# Design review: a nanobody against a Clostridiaceae glycosyl hydrolase 115 C-terminal domain-containing protein

The surface covered by this nanobody had two parts: a loop near the start of the target chain, and a stretch of strands near its end, where hydrophobic side chains lay among charged ones. The target was a glycosyl hydrolase 115 C-terminal domain-containing protein from Clostridiaceae, possibly just one domain of it. Every structure and binding effect described here was computed, and none was measured.

Target sequence: MDVAIKFPICNIIACEDIAINSEQKMYICNPFTGSSGKIMKRFFTYTVIQGIPNGEQIFKIQLLDSGNKLVKQTDETKVKVEENLIRAKTQWTNIMFQQSGEHSLRVLLKCNNFFEVIGSSNLYIK

Starting nanobody sequence: QVQLVETGGGLVQPGGSLRLSCTASGFAVSSYSMTWYRQAPGKQRELVAVISKFDGSTNYTDSVRGRFTISRDNTKNMVYLQMNSLKPEDTAVYYCNVFLNTSWGQGTQVTVSS

This is the structural model for those sequences.
Amino acid sequence: MDVAIKFPICNIIACEDIAINSEQKMYICNPFTGSSGKIMKRFFTYTVIQGIPNGEQIFKIQLLDSGNKLVKQTDETKVKVEENLIRAKTQWTNIMFQQSGEHSLRVLLKCNNFFEVIGSSNLYIK
Amino acid sequence: QVQLVETGGGLVQPGGSLRLSCTASGFAVSSYSMTWYRQAPGKQRELVAVISKFDGSTNYTDSVRGRFTISRDNTKNMVYLQMNSLKPEDTAVYYCNVFLNTSWGQGTQVTVSS
């Protein structure tokens, strides 16, 4: 029997807040693709990775400027994957952008000793 | 349907060179990070090289760094592994894949022997 080939899919979106109500429903508040200012005191990213192998996985997120230089990255996050799925809420604080233009949020997954980018989203900084 | 076909393996003497090719169909190699893995007899499959879809950067396992080069040709929808300065310990079946994909082709045998 042929097995359908699955390609991992990773989506990341920036937003002003992520709230969970008393019924455990998640709300992604005011998603955005850019900023009119160069200082963001606080924002969130919501990351969904589908088709990832079950078991222990390690990922991190990088924010790069328009020259592909690192603005900030998260610590490595260890996740026990079930149902081939990661959903992650990440808080970003005190981000100061040195350049205008198209920035990127990149999700990196550890495989052996490599971190490889598996998803990206753009942020435009005026 | 998605397919990856590895070719270019063979018997080569130590110090020799070999170029492996991977023909992809059903998807564009430019849309994904592409990898080469290898599996020696009795050992687990190991990641050898990766080329990133996002910026074309490459990375390698330590045992092949400086000797192997991964590349791709998006117009031909192919991925390559140039292997130089081959050693007996490079003997393995080599597999091309999309990063994180768990379905494997037949691979191509590389044998480095005197």

Numbering runs sequentially along each chain and follows no antibody scheme.

In the starting model, the binder's Val2, Phe27, Tyr32 and Val98 gathered around Phe7 in the target's loop. On the strands, the binder's Ser33 and Ser52 hydrogen-bonded to the target's Glu116, with Phe54 and Phe99 of the binder lying against nearby residues. Each mutant was made from the best design so far and compared with it.

## Ser33 to Leu and Phe54 to Val

Following the changes of Ser33 to Leu in CDR1 and Phe54 to Val in CDR2, the complex was predicted to be less stable, and the binder could not be placed reliably. Ser33 had hydrogen-bonded to the target's Glu116, which leucine cannot do. Phe54 had covered the target's Val117 through Ser120, a long span for valine. Either loss could have been responsible, and the starting design was kept.

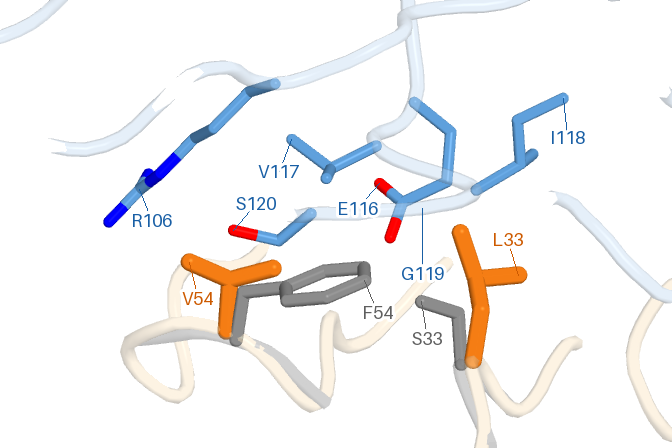
Ser33 to Leu and Phe54 to Val, laid onto the earlier pose near target Glu116 and Val117 to Ser120, with old side chains gray, new ones orange and target residues blue. Here and below, any dashes link polar atoms that lie close in one sampled model; only those that persist from model to model count as bonds in the text.

## Asn59 to His

Asn59 in CDR2 was changed to His, and the predicted outcome for binding was an improvement. Both side chains rested against the target's Phe114, and the imidazole ring may have offered a broader face to that aromatic neighbour. The contacts did not fully explain the gain, since the binder's Val50 lost touch with the target's Glu116 and its Asp55 lost a salt bridge to the target's Arg106. His59 was carried forward.

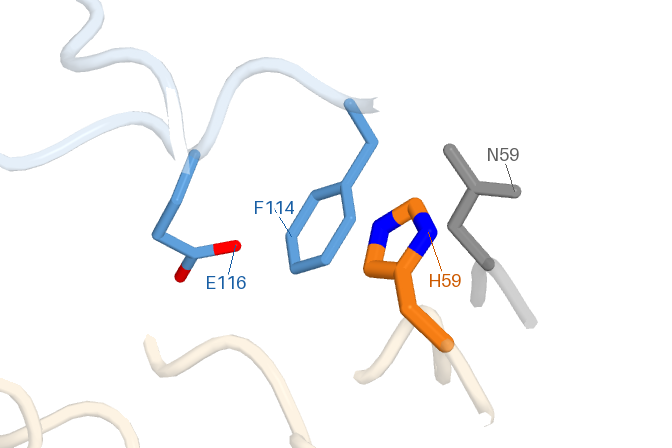
Asn59 to His, with target Phe114 and Glu116.

## Phe99 to Arg

In silico, the affinity of the Phe99 to Arg mutant declined relative to the best design so far. This CDR3 phenylalanine had touched the target's Leu109, Cys111, Glu116 and Ile118. Arginine kept Cys111 and formed a salt bridge with Glu116, but gave up the leucine and isoleucine, while the binder's Ser52 lost its hydrogen bond to Glu116. The new charge pair apparently did not repay those losses, so Phe99 stayed.

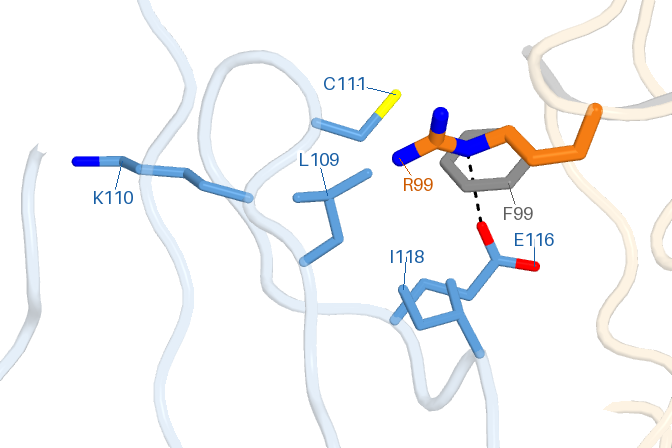
Phe99 to Arg, with target Leu109, Cys111, Glu116 and Ile118.

## Phe99 to Gln and Asn101 to Gln

With Phe99 and Asn101 in CDR3 both changed to Gln, the modelled complex was far less stable and its arrangement uncertain. Gln99 put a polar amide where a ring had covered a largely hydrophobic patch. Asn101 had lain against the target's Ile5 and hydrogen-bonded to the backbone of its Lys6, a fit that an extra methylene could have upset. The two effects could not be separated, and neither change was kept.

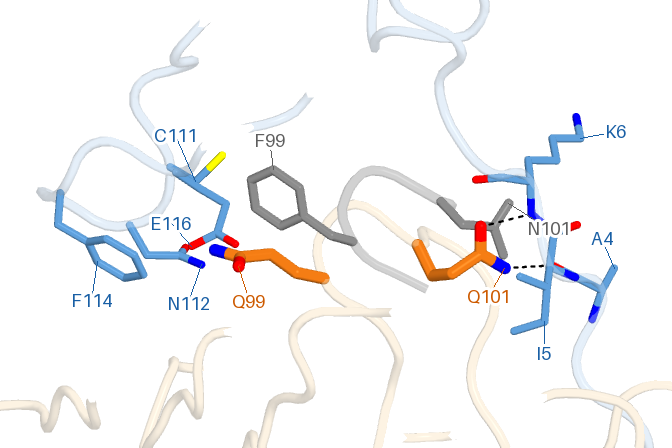
Phe99 to Gln and Asn101 to Gln, with target Ile5, Lys6, Cys111 and Glu116.

## Phe27 to Tyr and Ser52 to Arg

Phe27 in CDR1 was changed to Tyr and Ser52 in CDR2 to Arg, and the predicted outcome was a steep decline in binding, with no dependable model of the complex. Phe27 had sat against the target's Phe7, and Ser52 had hydrogen-bonded to its Glu116. Arginine complements glutamate in charge, but it needs much more room than serine and may not have found it. The pair was dropped.

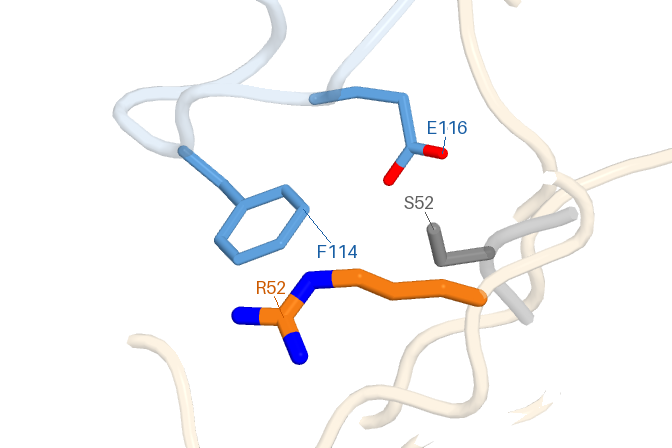
Ser52 to Arg, with target Phe114 and Glu116.

## Phe27 to Tyr

The computed affinity of the mutant carrying only Phe27 to Tyr fell below that of the best design so far. Tyrosine still met the target's Phe7, so the contacts gave no clear reason, though the hydroxyl may have been awkward in a nonpolar cluster. Because this mutant held its place on the target, Arg52 looked the likelier source of the larger loss in the preceding pair. Phe27 was retained.

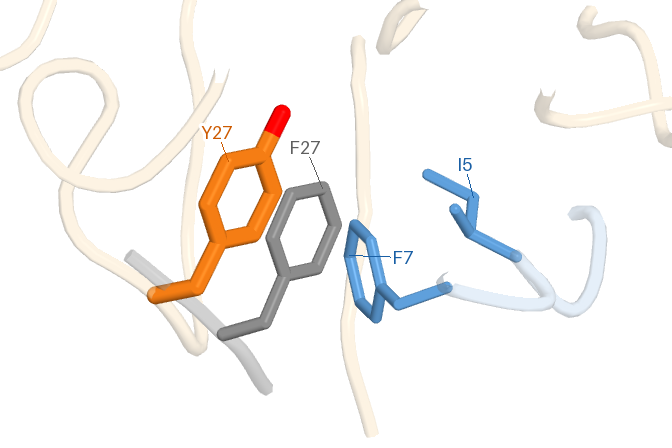
Phe27 to Tyr, with target Ile5 and Phe7.

## Tyr32 to Arg and His59 to Asn

Following the changes of Tyr32 to Arg in CDR1 and His59 back to Asn, the complex was predicted to be much less stable, and the binder's position became unclear. Arginine replaced a ring beside the target's Phe7 with a flexible, charged chain, while Asn59 undid the earlier gain at the target's Phe114. The starting design had tolerated Asn59, which cast suspicion on Arg32, although that change was never tested alone. Both were discarded.

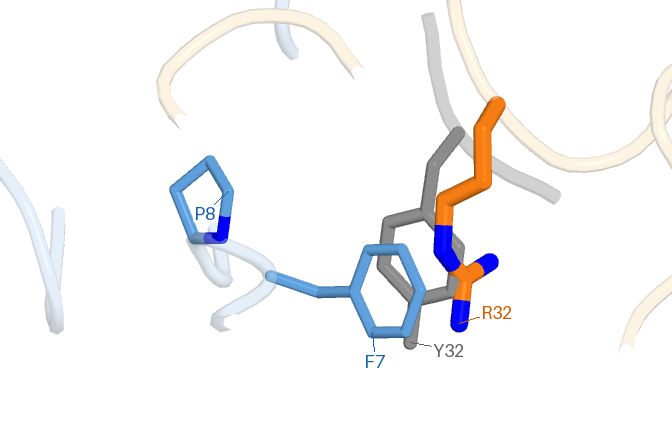
Tyr32 to Arg, with target Phe7 and Pro8.

## Ser52 to Tyr

Ser52 was changed to Tyr, and the computed result was a large decline in binding, without a trustworthy placement on the target. Tyrosine has a hydroxyl too, but holds it at the far end of a bulky ring. As with arginine, the probable difficulty was size, since serine had reached the target's Glu116 from close range. Ser52 stayed.

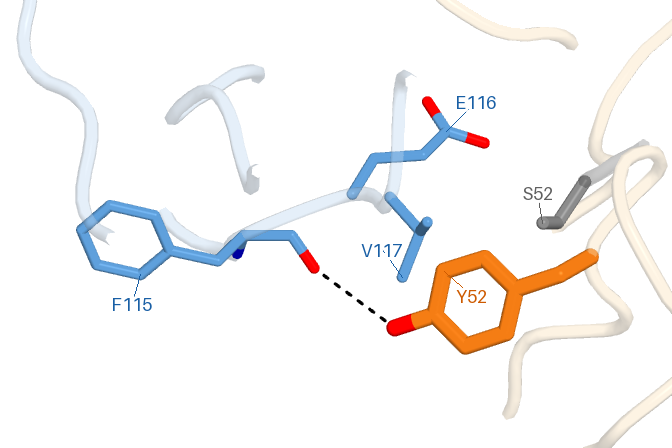
Ser52 to Tyr, with target Phe115, Glu116 and Val117.

## Lys53 to Trp

In silico, the affinity of the Lys53 to Trp mutant improved over the best design so far. This CDR2 lysine had only grazed the target's Glu116 and Ile118, whereas tryptophan hydrogen-bonded to the backbone of the target's Val117. A rigid indole with an NH donor seemed well suited to an exposed strand backbone. The binder's Gln3 also gained a hydrogen bond to the target's Asp2, and its Phe54 gained contact with the target's Ser120. Trp53 was carried forward alongside His59.

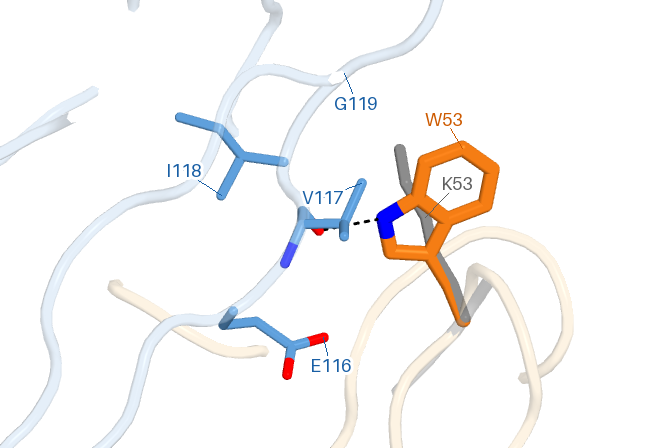
Lys53 to Trp, with target Glu116, Val117, Ile118 and Gly119.

## Ser52 to Arg and Val98 to Ile

After Ser52 was changed to Arg and Val98 in CDR3 to Ile, the predicted complex was far less stable and poorly defined. Val98 had nestled against the target's Ile5 and Phe7, where an extra carbon might have crowded it. Arg52 again removed the short hydrogen-bonding partner of the target's Glu116. Given the earlier results at that position, this mutant said little about Ile98 itself, and neither change was kept.

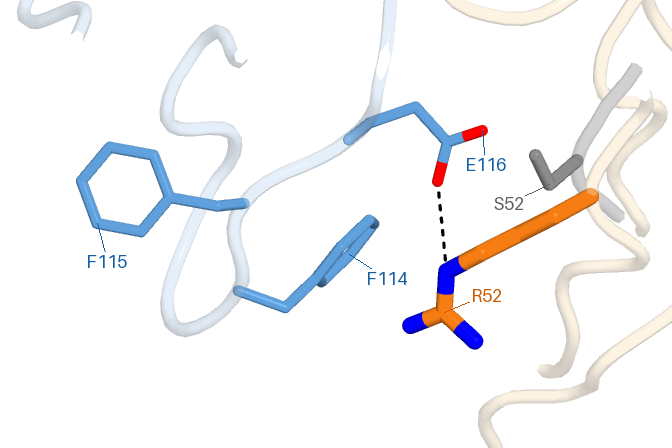
Ser52 to Arg, with target Phe114, Phe115 and Glu116.

## Leu100 to Pro

Leu100 in CDR3 was changed to Pro, and the predicted outcome was a sharp decline in binding, leaving the binder's location in doubt. Leucine had touched the target's Pro8, Pro53 and Leu109. Proline is also nonpolar, but it is shorter, lacks a backbone NH and restricts the loop's shape, which this version of the binder may not have accommodated. The mutant was set aside.

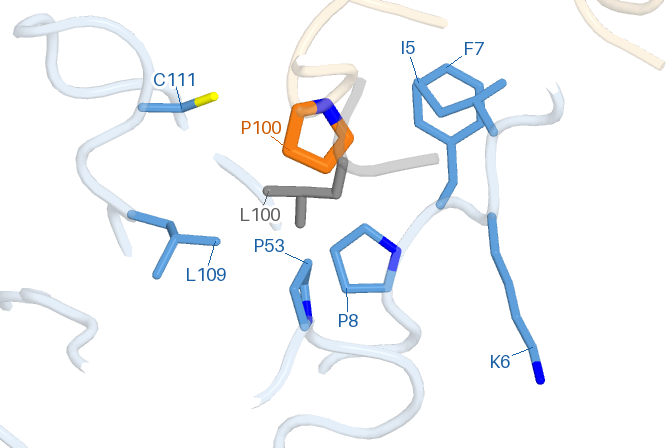
Leu100 to Pro, with target Phe7, Pro8, Pro53 and Leu109.

## Phe54 to Arg

The modelled affinity of the Phe54 to Arg mutant dropped far below that of the best design so far, and no credible binding arrangement emerged. Phe54 had lain across the target's Arg106, Val117 and Ser120. An aromatic ring can sit favorably against an arginine, whereas a second positive charge would be expected to repel it. Phe54 was retained.

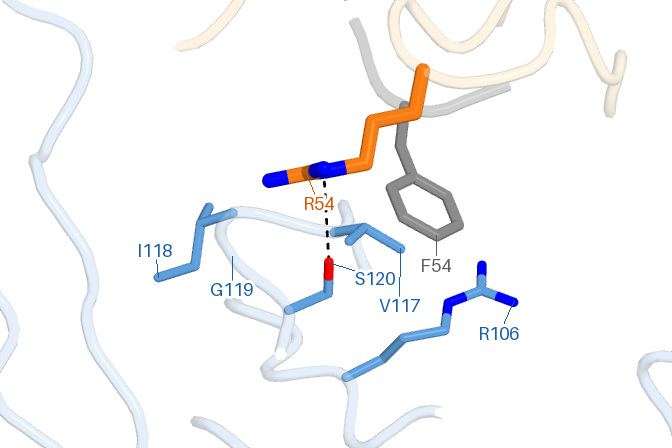
Phe54 to Arg, with target Arg106 and Val117 to Ser120.

## Ser33 to His and His59 to Ile

Following the changes of Ser33 to His and His59 to Ile, the computed complex was much less stable, with no settled orientation. Histidine can donate a hydrogen bond, but may have been too large for the place serine occupied beside the target's Glu116. Isoleucine removed the ring that had faced the target's Phe114. Either could have mattered, and both were dropped.

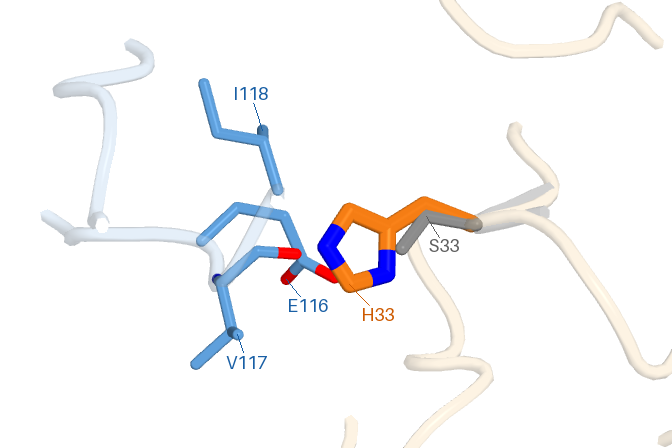
Ser33 to His, laid onto the earlier pose, with target Glu116, Val117 and Ile118.

## Phe54 to Asn

Phe54 was changed to Asn, and predicted binding declined greatly, to the point that the complex could not be modelled with confidence. Asparagine brought no charge to repel the target's Arg106, so repulsion alone could not account for the losses at this position. What Val, Arg and Asn all lacked was a broad aromatic face to lay over the target's strands. Phe54 stayed.

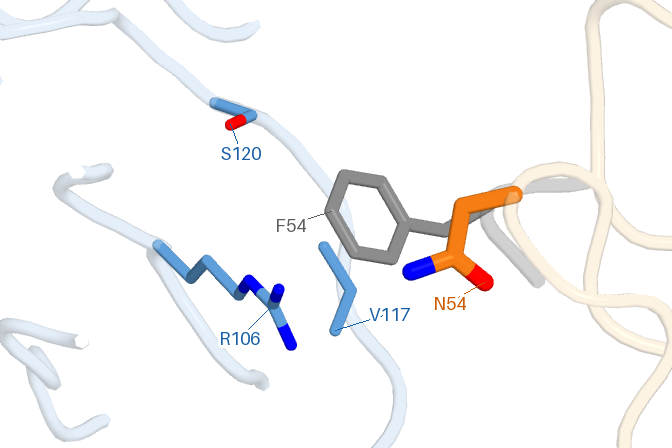
Phe54 to Asn, laid onto the earlier pose, with target Arg106, Val117 and Ser120.

## Val50 to Ile and Leu100 to Pro

In silico, the affinity of the mutant combining Val50 to Ile in CDR2 with Leu100 to Pro improved greatly over the best design so far. Val50 had touched only the target's Phe114, and isoleucine reached its Glu116 as well. Pro100 kept leucine's partners on the target, Pro8, Pro53 and Leu109, and added Ile52. The binder's Tyr32 also gained contact with the target's Pro8, and its framework Leu47 with the target's Cys111.

Proline alone had been strongly unfavorable, so its effect depended on context. Ile50 may have seated the binder in a way that suited a stiffer CDR3, but it was never tested alone, and the credit belonged to the pair. Both were carried forward.

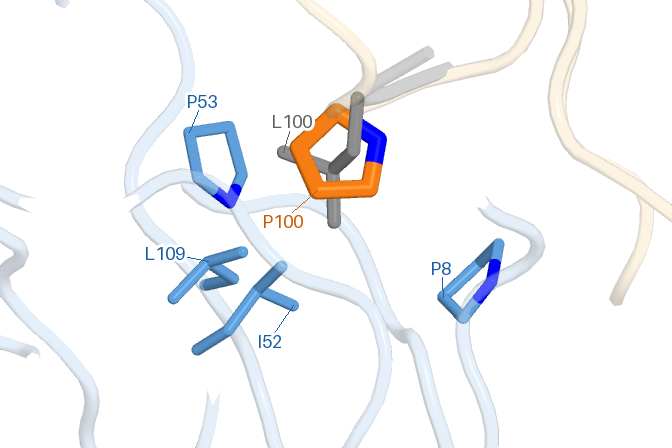
Leu100 to Pro, with target Pro8, Ile52, Pro53 and Leu109.

## Trp53 to Arg

With Trp53 changed to Arg, the complex was predicted to be far less stable. Tryptophan had hydrogen-bonded to the backbone of the target's Val117 and rested against its Ile118. Arginine only brushed the target's Glu116, Ile118 and Gly119, much like the original lysine. A long cation evidently drew little benefit from the nearby glutamate, and Trp53 was retained.

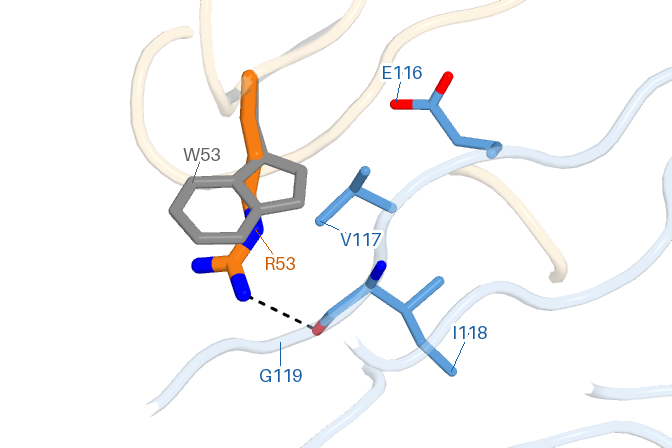
Trp53 to Arg, with target Glu116, Val117, Ile118 and Gly119.

## Asn101 to Ser

Asn101 was changed to Ser, and the predicted outcome for binding was a decline. Serine, probably too short, lost both the contact with the target's Ile5 and the hydrogen bond to its Lys6 backbone, and merely skimmed the target's Pro53. The binder's Val98 also lost touch with Ile5. New contacts from the binder's Thr102 to the target's Lys6 and Ile52 apparently did not compensate, so Asn101 stayed.

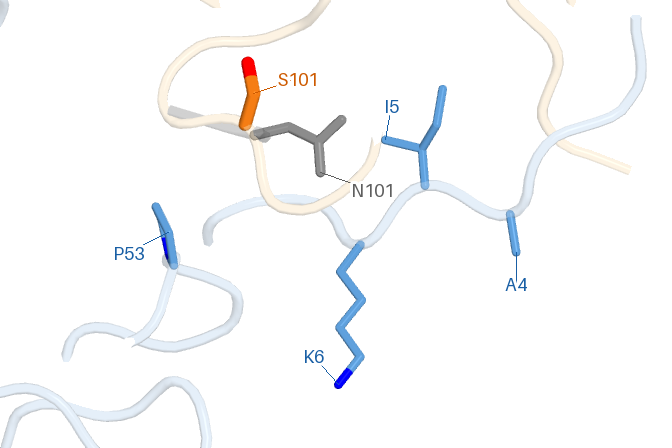
Asn101 to Ser, with target Ala4, Ile5, Lys6 and Pro53.

## The resulting design and what the target favored

The best design overall carried Val50 to Ile, Lys53 to Trp, Asn59 to His and Leu100 to Pro. It was predicted to bind far better than the starting nanobody, and its interface was modelled with confidence.

Final nanobody sequence: QVQLVETGGGLVQPGGSLRLSCTASGFAVSSYSMTWYRQAPGKQRELVAIISWFDGSTHYTDSVRGRFTISRDNTKNMVYLQMNSLKPEDTAVYYCNVFPNTSWGQGTQVTVSS

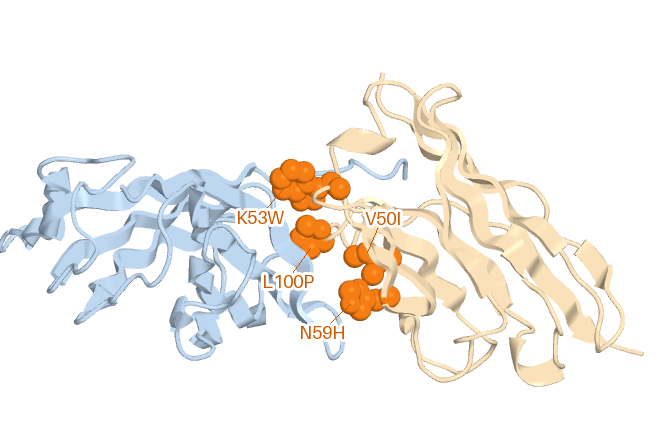
The whole final complex, with the target pale blue, the binder pale orange and the side chains that differ from the start as orange spheres.

On the target's strands, the predictions favored rings around small polar residues. The binder's Phe99 covered Leu109, Cys111 and Ile118, its Phe54 lay over Arg106, Val117 and Ser120, its Trp53 bonded to the Val117 backbone, and its His59 faced Phe114. The target's Glu116 was best served by the binder's Ser33 and Ser52, although Ser33 was only ever replaced alongside another change.

On the target's loops, the predictions favored close nonpolar contact, with the binder's Phe27, Tyr32 and Val98 around Phe7, and its Asn101 reaching the Lys6 backbone. The binder's Pro100, against the target's Pro8, Ile52 and Pro53, was favored only together with Ile50, so the two are best kept as a pair.

The predictions argued against bulk at binder position 52, loss of the aromatic ring at 53, 54 or 99, an added hydroxyl at 27 and a shorter side chain at 101. Despite the negative charge of the target's Glu116, every mutant that put arginine near it was predicted to bind less well, even the one that formed a salt bridge.